User: The target is a PIG-L family deacetylase from Nocardiaceae: MIDLDDEGTPAHLWTAWGAEHRALEIESCQRLVVVAPHPDDEILGAGGLIALARSNDIPVTVVIVTDGEGAYPGSASYTPRALASLRIEESRRAARVVGAQAPTRLGFPDGAVGSREDELTSALRGVLFRETGPDVWCATTWRNDGHPDHEAVGRATAAACTSSGATLLEFPVWMFQWAHPDDSVVPSDRARTLALPAKIVRTKLAAIDEYSSQTIAASTHPADRPILPPHVLERFAGRSETFFV

The starting nanobody, numbered sequentially rather than by an antibody scheme, is: EVQLVESGGGLVQPGGSLRLSCAASGFTFSSRDLIHWVRRAPGKGEELVARILPKYDSTYYADSVKGRFTISADISKNTAYLQMNSLRVEDTAVYYCARGQIIFEGDGLSFSPTHWGQGTLVTVSS

Modelled complex:
């Protein structure tokens, strides 16, 4: 029997790739909005940006679109309702770690955001109603990240930013697993690298640790395997974050 | 029934070229499908040679073949290809096509090769 364990594109290739990009400079940002499809995406993709913004007294609003209730289908350890309650509390603790206020929750269904994408766009326009102009930065998941919820949230946020004039930043999450730096779909010419001071890296990692439901197995049952095992987390533990502008 | 049928193997001299094909049936390539080319040389374990995610034309190559091998897919023909150039004796192996899926369940991503072809032998010798 042939058996292959494919953990995706090695993290070190992305480290080398990230070193080639222009810096993302925070000086023009006066307010940051981060829009995450599921609780943890805001920390994985932008936890360093959030912490750095807060260390510079930049106001940060975190918006989480779903409660992440669908992360463990078939689990005997988590019901969707219990998982939603758990991930809401994890997100509040993670926000405190990075210095942000408690996240705004939109309550869209996990796994089905695309079916209500127009409603989401309208909600995000409301969030950005008084957040106009390019000195407002809005970070969200990349529109081609692979996960349907990530792509739907990316599209809705882009539309809302067009309406408000806020500067859109798109962070990859799952791209790091399935894509390769040389792929034409990877928009390297739009990539900017945010360098993270050591203290900011430690803060980001502490915030990731608050998401124990995503990093620690609830049981030995296969349905309880963590969403974020060590090889996945490696891609987010470095000294930089990547945004497409 | 998902099936993968490899073809195009054979005997070739060092420096030569071969093109392997992997014809898929029982499914249509989707945004979640990956095709792997895996080889097993005599007395060795499995080596991932190349991987393609056809929807995004996303490819990955082992260091041992980078620059010499090219993976591609024709979605309309439900077929993946491995173009092998500048072949070396150490490329001698049985080459398998394997299908996996990118599975998003909740937040998570899984790469899981679930179906394998029968393999096609490539022999590189002078």
């Amino acid at each position: 029997m042939i058996d292959l364990d494919d953990e995706g594109t090695p993290a070190h290739l992305w480290t080398a790739w990230g070193a080639e990009h222009r810096a993302l400079e925070i000086e023009s940002c006066q307010r940051l909005v981060v829009v995450a499809p599921h609780p943890d995406d805001e920390i994985l993709g932008a936890g360093g940006l959030i912490a750095l913004a807060r260390s510079n007294d930049i106001p940060v609003t975190v918006v989480i679109v779903t409660d992440g209730e669908g992360a463990y289908p078939g689990s005997a350890s988590y019901t969707p309702r219990a998982l939603a309650s758990l991930r809401i509390e994890e997100s509040r603790r993670a926000a405190r770690v990075v210095g942000a206020q408690a996240p705004t929750r939109l309550g869209f269904p996990d796994g089905a955001v695309g079916s209500r994408e127009d409603e989401l766009t309208s909600a995000l326009r409301g969030v950005l109603f008084r957040e106009t102009g390019p000195d407002v930065w809005c970070a969200t998941t990349w529109r081609n990240d692979g996960h349907p919820d990530h792509e739907a949230v990316g599209r809705a946020t882009a539309a809302a930013c067009t309406s408000s004039g806020a500067t859109l930043l798109e962070f990859p999450v799952w791209m790091f697993q399935w894509a390769h730096p040389d792929d034409s779909v990877v928009p390297s010419d739009r990539a900017r690298t945010l360098a993270l001071p050591a203290k900011i890296v430690r803060t980001k990692l502490a915030a990731i640790d608050e998401y124990s439901s995503q990093t620690i197995a609830a049981s030995t049952h296969p349905a309880d395997r963590p969403i974020l095992p060590p090889h996945v987390l490696e891609r987010f533990a470095g000294r930089s974050e990547t945004f497409f502008v | 029934e998902v099936q993968l049928v490899e073809s195009g193997g054979g005997l070739v001299q060092p420096g030569g070229s071969l093109r392997l094909s992997c014809a898929a049936s029982g499914f249509t390539f989707s945004s979640r499908d990956l095709i792997h080319w895996v080889r097993r040389a005599p007395g060795k374990g499995e080596e991932l040679v190349a991987r393609i995610l056809p929807k995004y034309d996303s490819t990955y190559y082992a260091d041992s073949v980078k620059g010499r091998f090219t993976i591609s897919a024709d979605i309309s023909k439900n077929t993946a290809y491995l173009q092998m150039n500048s072949l070396r004796v150490e490329d001698t192996a049985v080459y398998y096509c394997a299908r996996g899926q990118i599975i998003f369940e909740g937040d998570g991503l899984s790469f899981s090769p679930t179906h394998w072809g029968q393999g096609t032998l490539v022999t590189v010798s002078s």

Model: All structures and outcomes here are computed predictions, with no binding measurements behind them.

User: What does binder Ser58 to Ile do?

Model: Ser58, in CDR2, hydrogen-bonds to target Asp183 and the Trp178 backbone. The replacement is expected to hurt, so the starting design remains the incumbent. The variant cannot be placed reliably, possibly because isoleucine lacks the hydroxyl those bonds need.

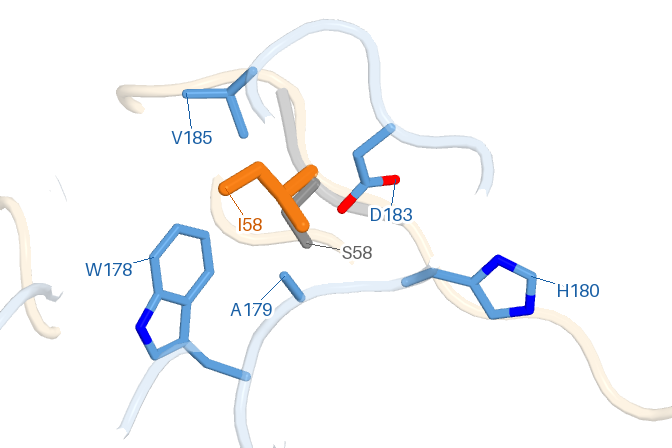
Ser58 (gray) to Ile (orange), with target residues including Trp178 and Asp183 in blue. The close-ups each come from a single predicted structure, whose polar contacts are dashed; only those that persist from model to model count as bonds in the text.

User: What about Arg51 to Gln with Tyr56 to Val?

Model: In CDR2, Arg51 forms a salt bridge with target Asp6, while Tyr56 lies against target Trp178 and Val185. Predicted binding is much weaker, and the incumbent stays. No dependable pose emerges; the lost charge, the lost ring or both could be responsible.

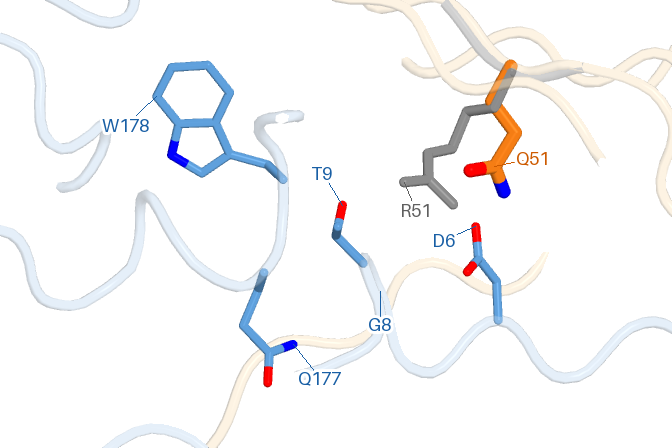
Arg51 to Gln, near target Asp6 and Trp178.

User: And Asp107 to Glu with Leu109 to Met?

Model: Both are in CDR3. Asp107 hydrogen-bonds to target His38 and pairs with Arg87, close to the like charges of Asp40 and Asp110. Binder Leu109 touches target Trp174 and Gln177. The pair is a predicted gain and becomes the incumbent. Glu107 keeps the charged neighbors and trades the hydrogen bond for packing against target Ala71 and Asp110, while Met109 adds target Trp178. Longer reach may help, though neither replacement can be credited alone.

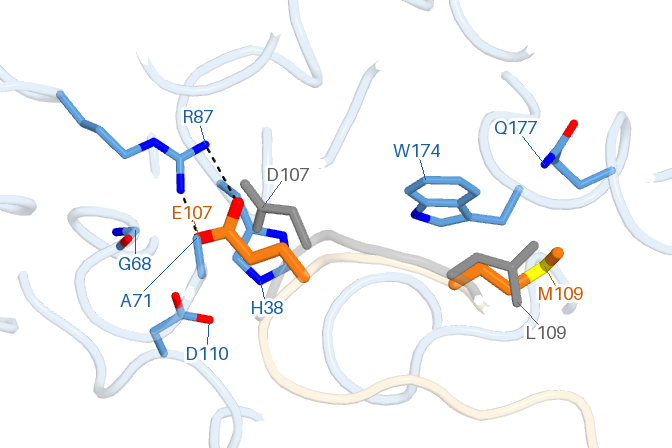
Asp107 to Glu and Leu109 to Met, with target His38, Arg87 and Trp174.

User: How does Phe104 to Leu fare?

Model: This CDR3 ring rests on target Gly146, His147 and Trp174. The replacement is predicted to be deleterious, so Phe104 stays. Leucine makes no lasting contact, suggesting that a shorter, branched side chain cannot cover this patch.

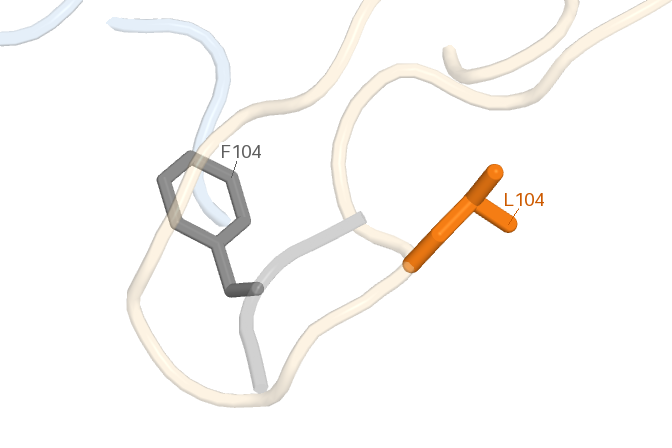
Phe104 to Leu, with no target residue close enough to draw.

User: What happens with Arg32 to Asn?

Model: In the incumbent, this CDR1 arginine bonds to the target's Gly146 backbone and forms a salt bridge with Glu151. Predicted binding is stronger, and Asn32 is carried forward. It has no persistent contact, but binder framework residues Tyr96 and Trp116 gain packing along target Ile2 to Leu4. The binder may settle differently; the local contacts do not explain the gain.

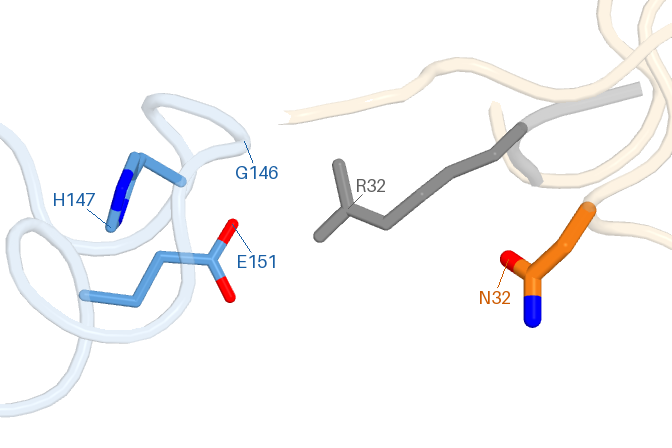
Arg32 to Asn, beside target Gly146, His147 and Glu151.

User: What about Arg51 to Trp with Tyr56 to Phe?

Model: Arg51 still pairs with target Asp6, and Tyr56 meets target Trp178 and Val185. This design is a large predicted loss and is dropped. It has no reliable pose. Keeping a ring at 56 is apparently insufficient, but the missing hydroxyl cannot be separated from the change in charge and bulk at 51.

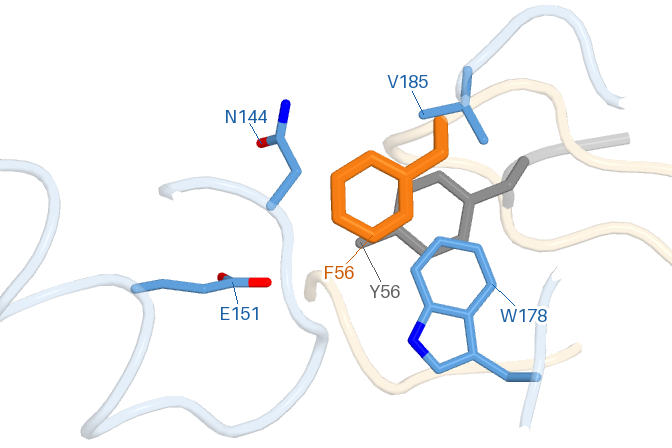
Tyr56 to Phe, among target Asn144, Glu151, Trp178 and Val185.

User: And Glu107 to His?

Model: Glu107 touches target His38 and Ala71 and pairs with Arg87, near Asp40 and Asp110. Histidine is expected to help and joins the incumbent. It now contacts target Ala223, while binder Arg40 bonds to the target's Met1 backbone and binder Lys55 pairs with target Glu151. Removing a negative charge near two aspartates may outweigh the lost salt bridge.

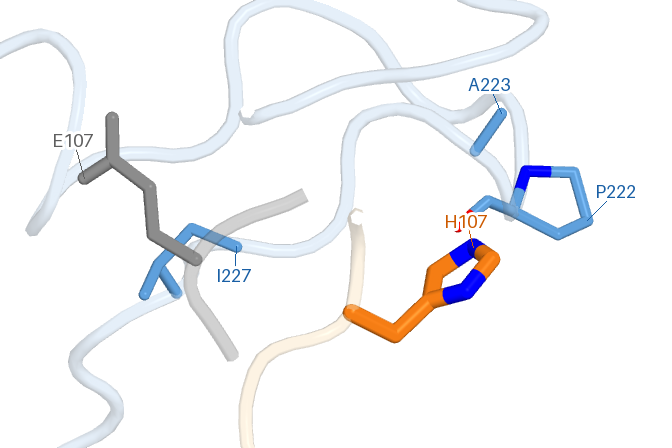
Glu107 to His, with target Pro222, Ala223 and Ile227.

User: What does Phe111 to Asn do?

Model: Phe111, in CDR3, lies against target Asp6, Gly8, Gln177 and Trp178. The replacement is predicted to be neutral, so the incumbent stands. Asparagine still touches Asp6 and Gln177 and bonds to the latter's backbone, which, with new contacts elsewhere, may offset losing the ring.

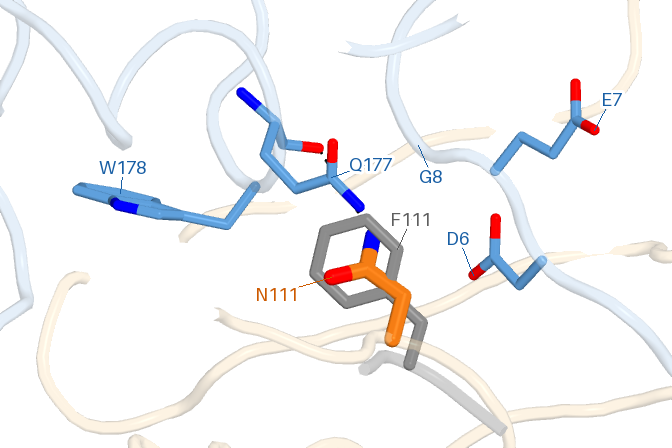
Phe111 to Asn, beside target Asp6, Gln177 and Trp178.

User: How about Phe104 to Tyr?

Model: Here Phe104 contacts target Gly146, His147, Pro148 and Trp174. Predicted binding is weaker, and phenylalanine is retained. Tyrosine bonds to the Gly146 backbone but loses Trp174, so accommodating its hydroxyl may draw the ring away from useful aromatic packing.

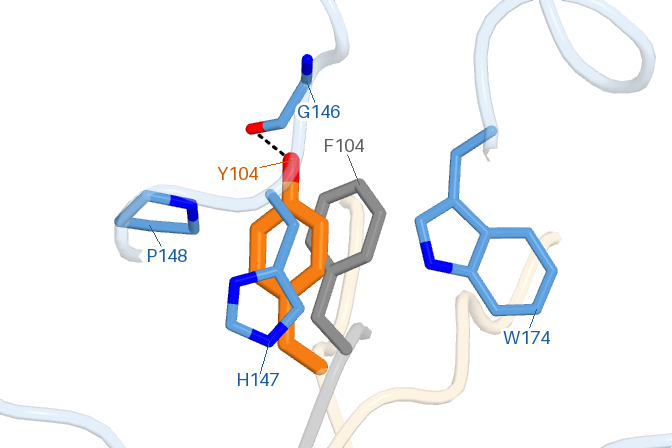
Phe104 to Tyr, with target Gly146, His147, Pro148 and Trp174.

User: And Phe111 to Gly?

Model: The ring spans target Asp6, Gly8, Gln177 and Trp178. Removing it is expected to hurt greatly, so Phe111 remains. Glycine holds no stable contact. Since asparagine is tolerated, the position probably needs a side chain to fill space or restrain the loop, though not necessarily an aromatic one.

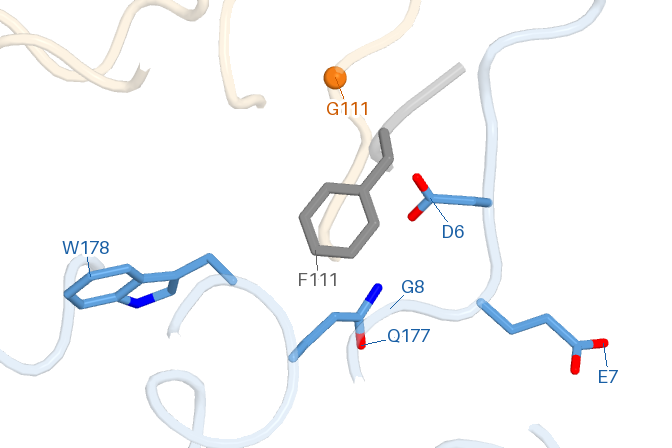
Phe111 to Gly, near target Asp6, Gly8, Gln177 and Trp178.

User: What happens with His107 to Phe?

Model: His107 touches target Ala223. The result is a large predicted loss, leaving the incumbent in place. Phenylalanine meets target His231 instead, and the binder loses hydrogen bonds to target Met1 and Asp183. A ring without polar nitrogens may seat the loop differently.

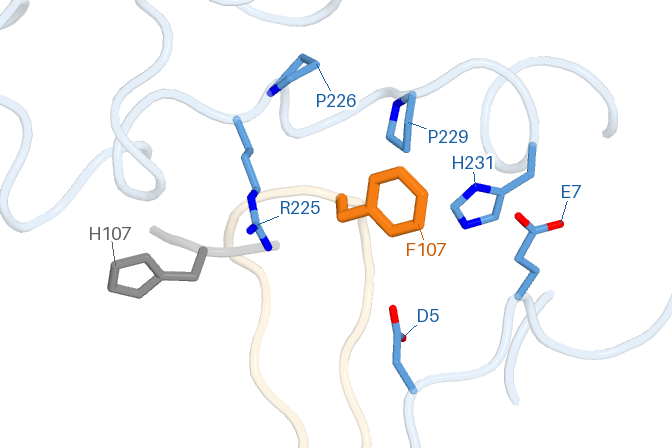
His107 to Phe, with target Pro229 and His231.

User: What about Met109 to Pro with Ser112 to Thr?

Model: Met109 contacts target Trp174, Gln177 and Trp178, while Ser112, also in CDR3, only grazes target Leu4. Predicted binding is about the same, and neither is adopted. Proline keeps Trp174 and Gln177, and threonine remains marginal, suggesting that position 109 accepts several nonpolar shapes.

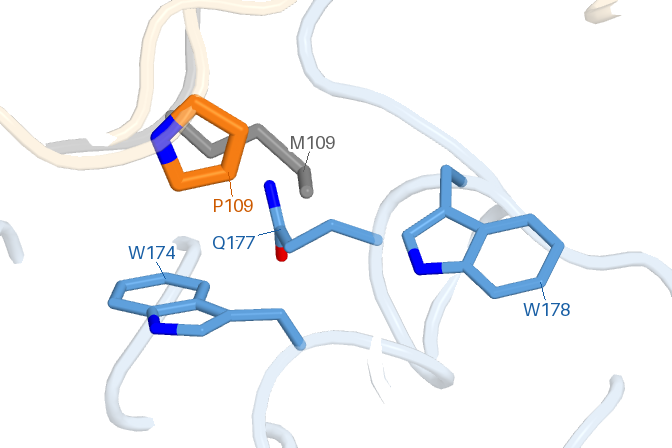
Met109 to Pro, against target Trp174, Gln177 and Trp178.

User: And His107 to Leu?

Model: Histidine's contact is still target Ala223. Leucine is predicted to be deleterious and is set aside. It merely brushes target Ala71 and Ile227, and the bonds to Met1 and Asp183 again vanish. Simply being uncharged seems insufficient here.

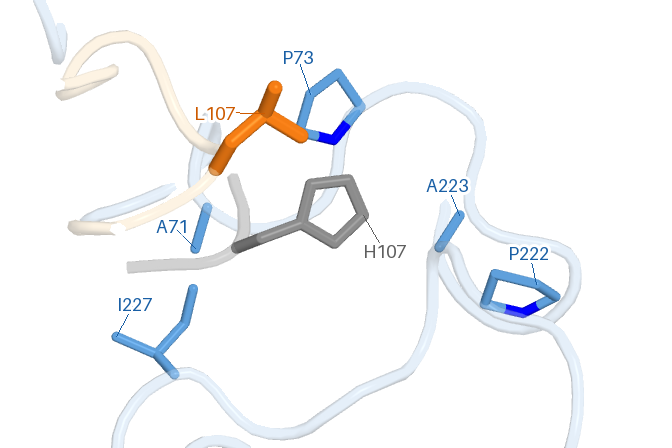
His107 to Leu, near target Ala71, Ala223 and Ile227.

User: What does Gly100 to Gln do?

Model: Gly100, in CDR3, has no consistent target contact. The replacement is a predicted gain and gives a new incumbent. Glutamine bonds to the target's Leu4 backbone. Binder Arg51 now pairs with target Asp183, and binder Tyr56 and Ser58 bond to the target backbone at Asn144 and Val185, while bonds to target Asp6 and Met1 disappear. The benefit may come from both the new anchor and this rearrangement.

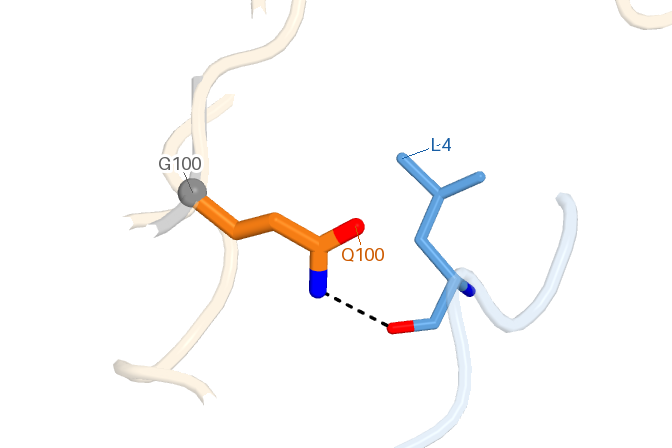
Gly100 to Gln, beside target Leu4.

User: How does His107 to Val fare?

Model: In this incumbent, His107 nestles among target His38, Gly68, Ala71, Asp110 and Ile227, with hydrogen bonds to Arg87 and Asp110 and a backbone bond to Ala71. Predicted binding is far weaker with valine, so histidine stays. No trustworthy pose results, plausibly because valine lacks the reach and polar groups for this pocket.

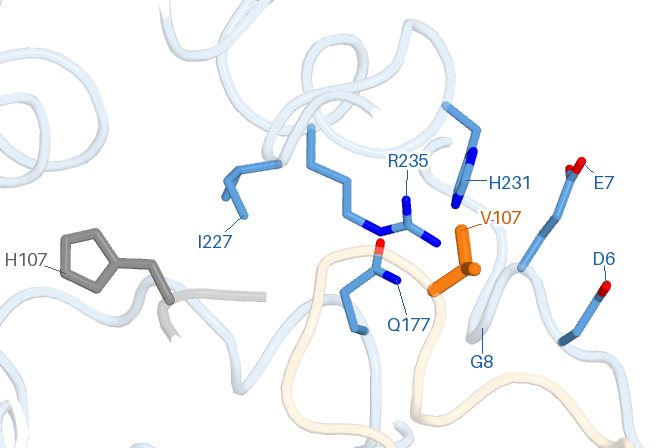
His107 to Val, overlaid on the earlier pose, with target Ile227, His231 and Arg235.

User: Which design is best overall, and what does this target want?

Model: The best carries Arg32 to Asn, Gly100 to Gln, Asp107 to His and Leu109 to Met: EVQLVESGGGLVQPGGSLRLSCAASGFTFSSNDLIHWVRRAPGKGEELVARILPKYDSTYYADSVKGRFTISADISKNTAYLQMNSLRVEDTAVYYCARQQIIFEGHGMSFSPTHWGQGTLVTVSS

Its predicted binding is much stronger than the starting design's, and its interface is modelled with confidence.

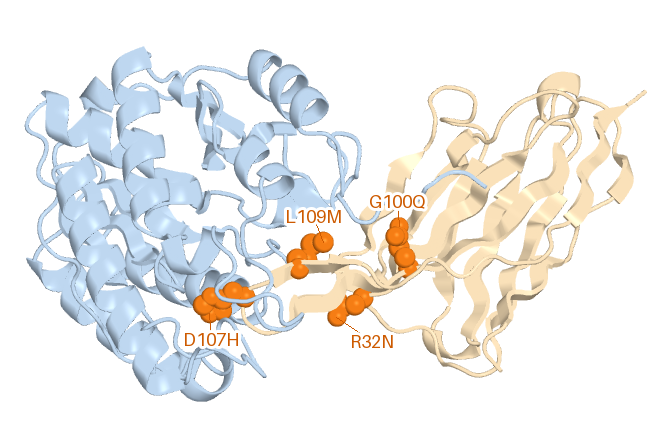
The whole complex, with the target pale blue, the binder pale orange and the replaced side chains as orange spheres.

In CDR3, the predictions favor histidine at 107 for the polar pocket around target Arg87 and Asp110, phenylalanine at 104 against target His147 and Trp174, and glutamine at 100 to reach the target's Leu4 backbone. Binder Leu53, Tyr56, Ile102, Met109 and Phe111 gather around target Trp178, with some latitude at 109 and 111. Framework residues cover the target's N-terminus, and in CDR1 asparagine is preferred to arginine at 32.

They also favor keeping Ser58 for its hydrogen bonding, along with the charged Arg51 and aromatic Tyr56, though those two are only ever replaced together. They disfavor acidic or purely hydrophobic side chains at 107, leucine or tyrosine at 104, isoleucine at 58 and glycine at 111.